User: The target is trigger factor from Enterobacteriaceae: MQANEIDVPAALIDSEIDVLRRQAAQRFGGNQQQAMELPRELFEEQAKRRVVVGLLLGEVIRTHELKADEARVATLIEEMASAYEDPKEVIEFYSKNKELMENMRSVALEEQAVEAVLEKAKVTEKATSFNELMNQQA
The starting minibinder is: SDPAAAAEIYMKYFRIWRLGRAAAASGPPDGGDFAAFLSEEEERAMDEAQDVFLEFLREVLREDRQ

Structure prediction before any mutation:
Amino acid sequence: MQANEIDVPAALIDSEIDVLRRQAAQRFGGNQQQAMELPRELFEEQAKRRVVVGLLLGEVIRTHELKADEARVATLIEEMASAYEDPKEVIEFYSKNKELMENMRSVALEEQAVEAVLEKAKVTEKATSFNELMNQQA
Amino acid sequence: SDPAAAAEIYMKYFRIWRLGRAAAASGPPDGGDFAAFLSEEEERAMDEAQDVFLEFLREVLREDRQ
Repeated sequence: MQANEIDVPAALIDSEIDVLRRQAAQRFGGNQQQAMELPRELFEEQAKRRVVVGLLLGEVIRTHELKADEARVATLIEEMASAYEDPKEVIEFYSKNKELMENMRSVALEEQAVEAVLEKAKVTEKATSFNELMNQQA
Repeated sequence: SDPAAAAEIYMKYFRIWRLGRAAAASGPPDGGDFAAFLSEEEERAMDEAQDVFLEFLREVLREDRQ
């Protein structure tokens, strides 16, 4: 897992390890004490990979000058809120908290970055196969 | 092998994973543990697609810089 081109901030890796530990606790049927006894080393490689992808998507956002699509942000909030008994109350809760809104904007931006890369992947199919004619467009 | 296919698979599971993280980190004050975590099978699929996607993502960024 040694990403040779990117220094990965330790704080981001630590945060991701905590998420992975919590995910493992859910799989142990909620036995969080047992899951939290797992060594951090077990999650470190996976955590680094996820952080690296996030950092590279951040670069795509910067180089393509992407801005959060507010309609997409609203859709994401609605999708998340649909899991609650009163989705309207959850949507209102998010809309009044700037930090929560920025978190949702970050998710929207990352989705937009993945879509930008997907668009390039469709074009690059031609460049990946030099011996083949390529003008396939999905 | 197909970067476009890998990106589509990654995007499918990424949305679930990122929404779950956002909800867990900043949900309603009394929201509890409502994280939308991936199943083991979904996580494996995401990880496999991630490797292909990561390699292509590096290529895209390299080309943008010439």

Expert: All structures and binding outcomes here are computed predictions, not laboratory measurements.

User: Binder Phe56, in helix 2, rests against target Val117, Lys120, Ala121 and Thr124. How does F56L affect the bound state?

Expert: It is predicted to be stabilised, so this variant becomes the template for further changes. Leucine keeps only target Val117 and Ala121, while binder Val60 also reaches Val117. A smaller hydrophobic side chain may let the helix settle better.

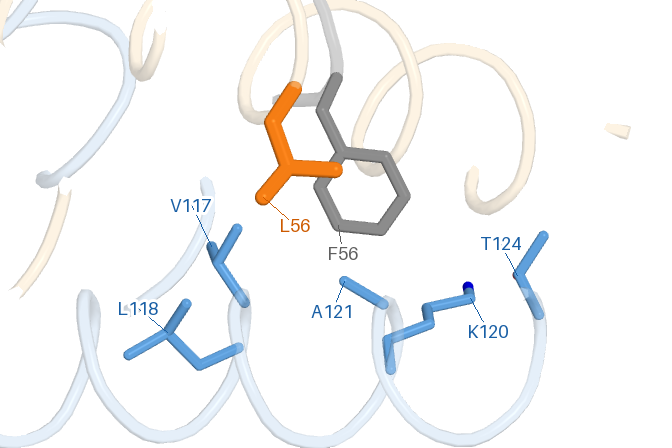
F56L, with the old side chain gray, the new one orange, and target Val117, Leu118, Lys120, Ala121 and Thr124 blue. These views use one predicted model apiece and draw its polar contacts as dashes; the text counts only contacts that most of the models share.

User: Binder Phe14, in helix 1, lies against target Glu110. Does F14R outperform the template?

Expert: Yes, in the prediction, and it is carried forward. Arginine keeps that contact and adds a salt bridge, so a positive charge probably suits this acidic neighbour better than a neutral ring.

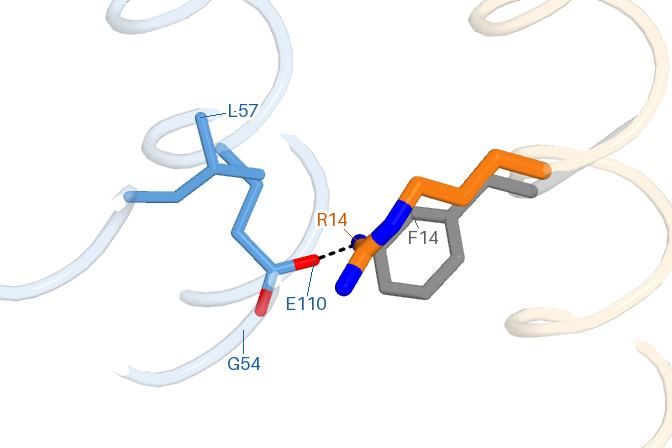
F14R beside target Gly54, Leu57 and Glu110.

User: Binder Asp33, in the loop, has no stable partner, while Glu63 in helix 2 hydrogen-bonds to target Thr124. Does D33Y/E63H improve or spoil binding?

Expert: It seems to do neither in the model, so the template stays. Tyr33 finds no lasting contact, and His63 only grazes target Lys120, suggesting the hydrogen bond is dispensable.

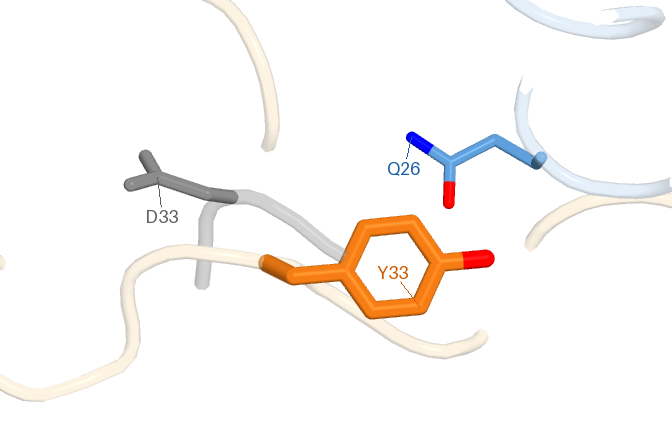
D33Y near target Gln26.

User: Does D33S, at that same unengaged loop position, impair binding?

Expert: No, predicted binding is left intact, and the template stands. Serine also lacks a stable partner, which probably explains the indifference.

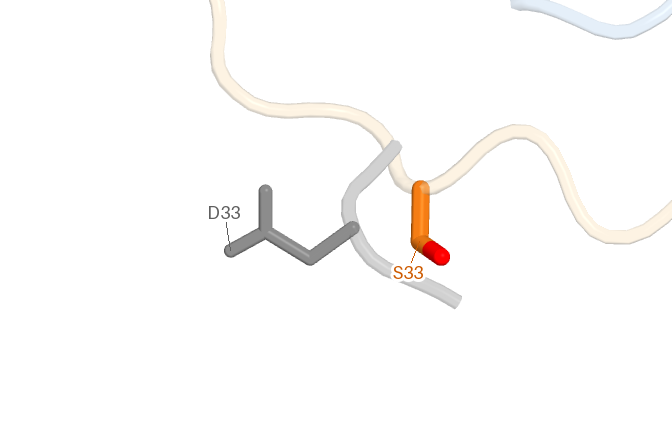
D33S, with the old binder overlaid on the new pose and no target residue near enough to draw.

User: Binder Met11 in helix 1 touches target Glu111, Val114 and Glu115. Asp47 in helix 2 hydrogen-bonds to target Gln46 and pairs with Arg50. Predict the effect of M11F/D47V on complex formation.

Expert: It is predicted to be strongly disfavoured, and the variant is dropped. Phe11 keeps target Glu111 and Val114, while Val47 merely brushes Gln46. Losing the aspartate's polar bonds is a plausible cause, but the bulky ring could also contribute.

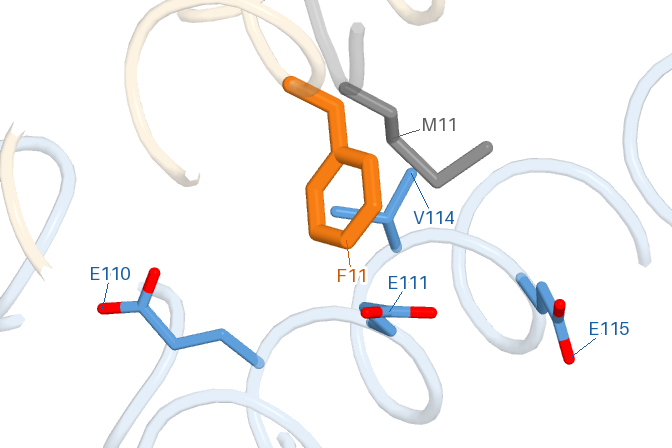
M11F among target Glu110, Glu111, Val114 and Glu115.

User: Binder Arg15 in helix 1 leans on target Leu76 and forms salt bridges with Glu79 and Glu111. What does R15Y do to the bound state?

Expert: The modelled complex is greatly destabilised, so arginine stays. Tyrosine contacts target Leu76 and Val107 but forms neither salt bridge. Packing apparently cannot replace charge at this acidic patch.

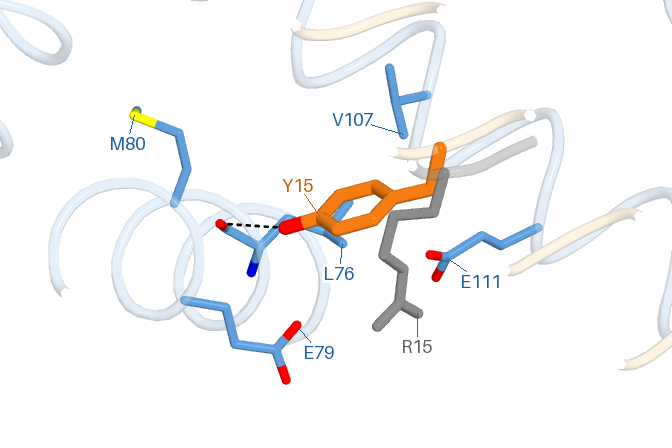
R15Y with target Leu76, Glu79, Val107 and Glu111.

User: In binder helix 1, Tyr10 covers target Val53 and Val114, and Ser26 meets target Leu100. Does Y10K/S26L bind better than the template?

Expert: No, it is predicted to underperform badly and is discarded. The pose shifts, putting Lys10 on target Leu118 and Leu26 on Tyr94, Asn103 and Met104. Lysine may suit the valines poorly, or leucine may push the helix aside.

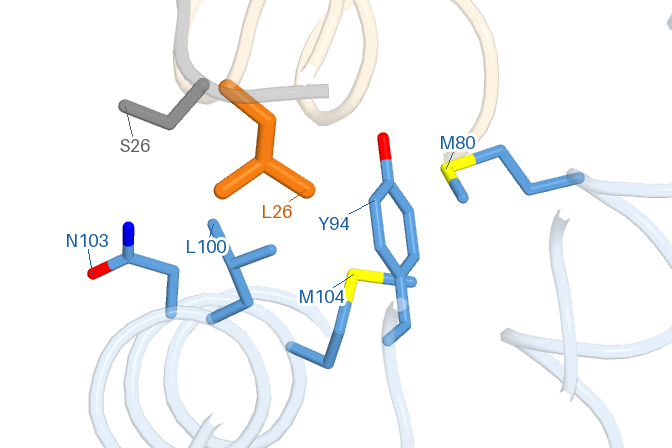
S26L near target Tyr94, Leu100, Asn103 and Met104, with the old binder overlaid on the new pose.

User: Binder Trp17 in helix 1 sits against target Arg50. Does W17Y tend to help or hurt?

Expert: Predicted binding is about the same, so tryptophan remains. Tyrosine instead hydrogen-bonds to target Glu16 and touches Val19, perhaps an even trade.

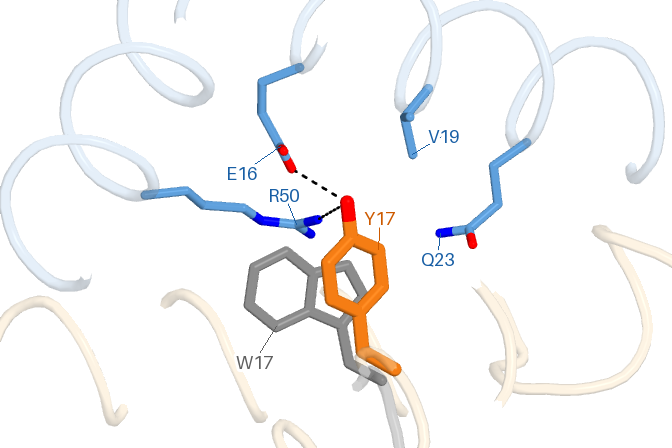
W17Y with target Glu16, Val19, Gln23 and Arg50.

User: In binder helix 2, Met46 grazes target Arg50, Gln50 touches target Arg50 and Val53, and Asp51 pairs with target Arg49. Does M46F/Q50E/D51A impair binding?

Expert: No, it improves predicted binding and becomes the template. Phe46 rests on target Arg50, and Glu50 forms a salt bridge to it while touching Arg49 and Val53. Ala51 contacts target Arg49, whose salt bridge passes to binder Asp47. The arginines seem better accommodated, though no single change can take the credit.

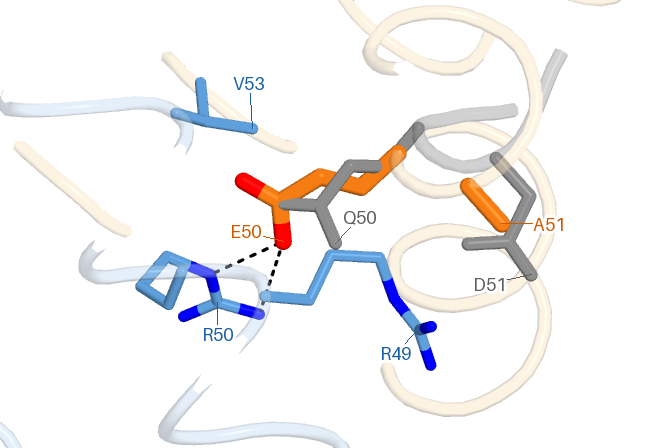
Q50E/D51A facing target Arg49, Arg50 and Val53.

User: Binder Arg15 still bridges target Glu79 and Glu111, close to the like-charged Arg72. Arg65, ending helix 2, skims target Glu59. What is expected of R15A/R65F?

Expert: Complex formation is predicted to be heavily disfavoured, and neither change is kept. Ala15 hardly reaches target Val107 and Glu111, while Phe65 lies on Glu59 and Thr63. As with R15Y, the missing salt bridges are the likely cause.

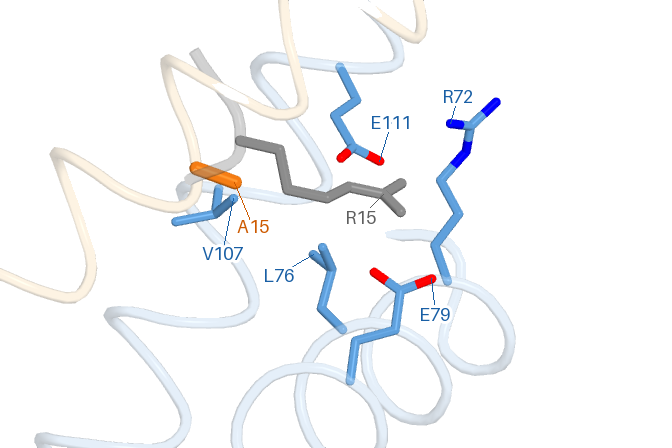
R15A with target Arg72, Leu76, Glu79, Val107 and Glu111.

User: Besides Arg15 and its salt bridges, the binder has Leu19 in helix 1 on target Leu76, Met80 and Met104, and Phe46 on target Arg50. How does R15Y/L19Y/F46I affect the bound state?

Expert: It is sharply destabilised in the model, so the template holds. Tyr15 retains only target Leu76, Tyr19 only Met80, and Ile46 has no lasting contact. R15Y could account for this alone, leaving the other changes hard to judge.

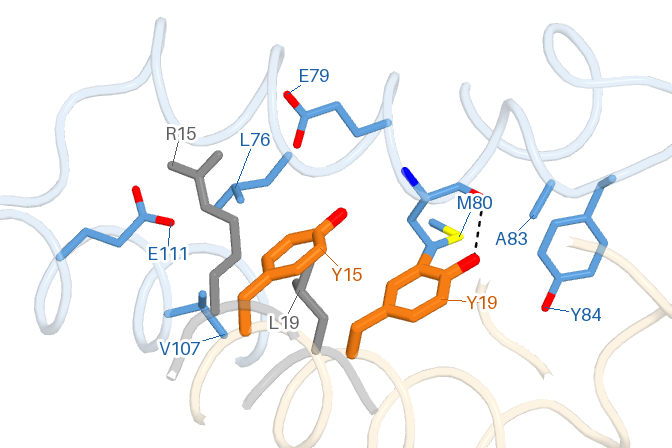
R15Y/L19Y beside target Leu76, Glu79, Met80 and Glu111.

User: Binder Arg15 pairs with the target's glutamates, loop residue Ala35 brushes target Ala83, and Glu50 pairs with target Arg50. Does R15N/A35E/E50R outperform the template?

Expert: No, its computed binding is far worse, and it is set aside. Asn15 only hydrogen-bonds to target Glu111, and Glu35 touches Gln23. The new arginine keeps position 50's packing but faces the positive charge of target Arg50. Lost salt bridges and repulsion probably combine.

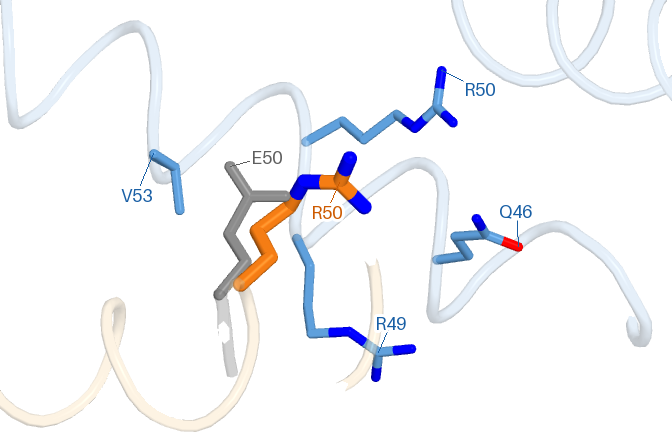
E50R facing target Gln46, Arg49, Arg50 and Val53.

User: Binder Gly31, in the loop, scarcely meets target Tyr84. Does G31R improve or spoil binding?

Expert: Neither, by the prediction, so glycine stays. Arginine makes the same faint contact, suggesting this position contributes little.

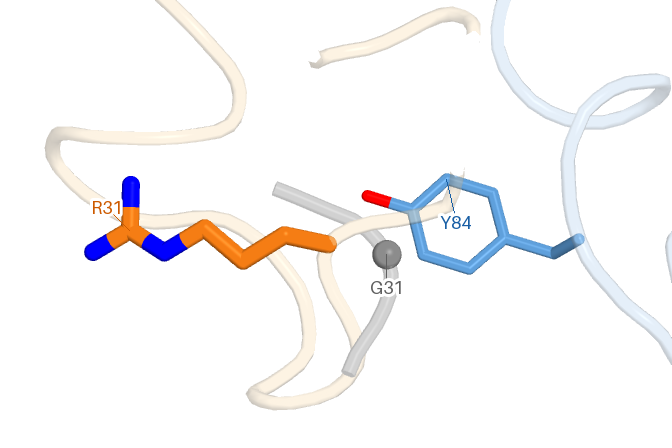
G31R near target Tyr84.

User: Binder Glu50 bridges to target Arg50, while Arg58, further along helix 2, grazes target Glu5 and Leu56. Does E50F/R58F impair binding?

Expert: Yes, predicted binding is severely impaired, and the template is retained. Phe50 touches target Arg49 and Val53 but loses Arg50, while Phe58 settles on Asn4, Ile6 and Leu56. The lost salt bridge may outweigh the added packing, though the changes are not tested separately.

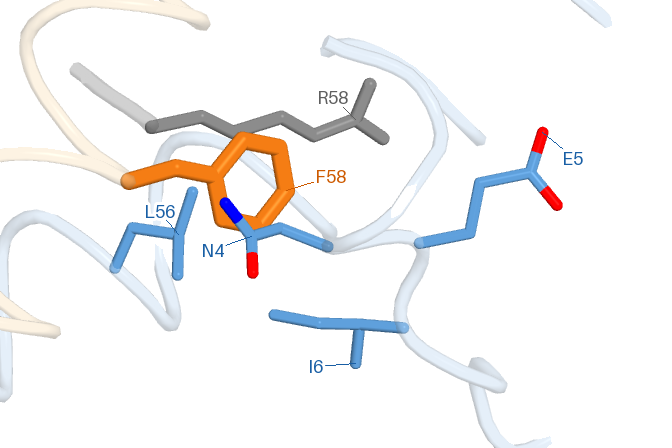
R58F with target Asn4, Glu5, Ile6 and Leu56.

User: Binder Trp17 rests on target Arg50. Its neighbour Arg18 hydrogen-bonds to target Ser106, touches Val107 and pairs with Glu110. Predict the outcome of W17Q/R18Y.

Expert: Complex formation is predicted to be disfavoured, so both original residues stay. Gln17 hardly reaches target Arg50. Tyr18 keeps Val107 and makes a backbone hydrogen bond with target Asn103. Losing either the tryptophan's broad surface or the arginine's charge could be responsible.

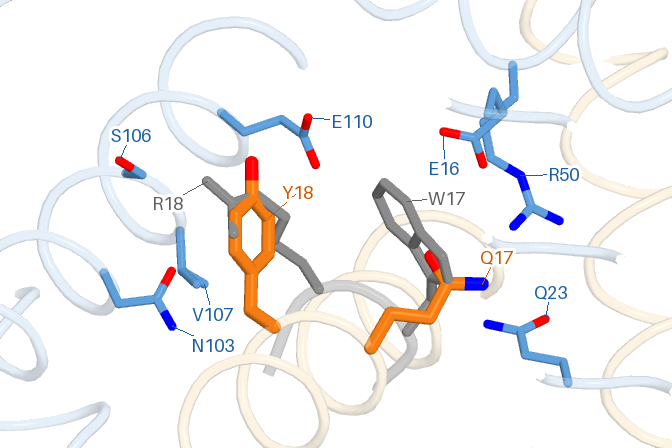
W17Q/R18Y with target Arg50, Asn103, Ser106, Val107 and Glu110.

User: In binder helix 2, Phe53 contacts target Val53, Leu57, Val114, Val117 and Leu118, and Glu63 hydrogen-bonds to target Thr124. How does F53M/E63Q affect the bound state?

Expert: It is predicted to be stabilised, and this becomes the template. Gln63 keeps the hydrogen bond, while Met53 touches only target Val114, so their own contacts do not explain the gain. Binder Tyr10 now reaches target Val53 and Leu57, but it also does so in some poorer variants.

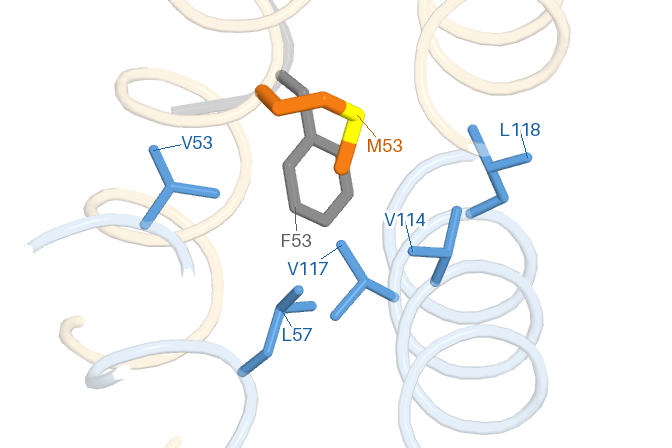
F53M among target Val53, Leu57, Val114, Val117 and Leu118.

User: Which design is best overall?

Expert: The one carrying F14R/M46F/Q50E/D51A/F53M/F56L/E63Q, with a confidently modelled interface and far better predicted binding than the start: SDPAAAAEIYMKYRRIWRLGRAAAASGPPDGGDFAAFLSEEEERAFDEAEAVMLELLREVLRQDRQ

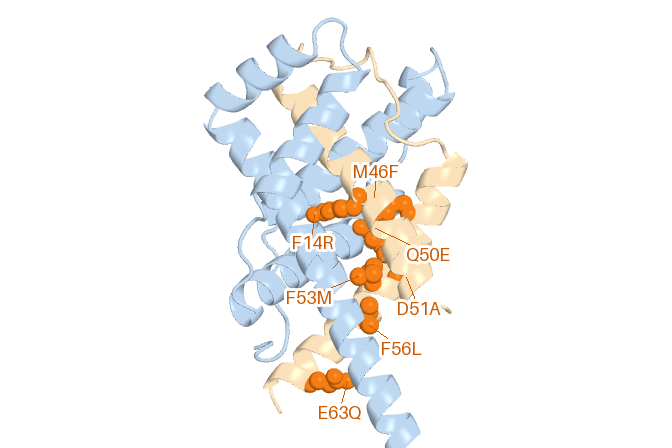
The final complex, with the target pale blue, the binder pale orange and the changed side chains as orange spheres.

User: What does this target want from a binder?

Expert: The predictions favour matched charges around a hydrophobic centre. On binder helix 1, that means arginines at 14 and 18 for target Glu110, and especially at 15 for Glu79 and Glu111. Single changes support 14 and 15, while the case for 18 is less direct. On helix 2, acidic residues at 43, 47 and 50, with phenylalanine at 46, complement target Arg27, Arg49 and Arg50.

In the centre, binder Tyr10, Met11, Leu54 and Leu57 cover the nonpolar surface around target Val53, Leu57, Val114 and Val117. Bigger is not always better there: leucine is preferred to phenylalanine at binder position 56, and the best design has methionine at 53. Position 17 accepts tryptophan or tyrosine, while the changes at 31, 33 and 63 appear to matter little.

Above all, the predictions argue against replacing binder Arg15. With less certainty, since the changes come in combination, they also disfavour removing the acids at 47 and 50 or giving up the aromatic rings at 10 and 17.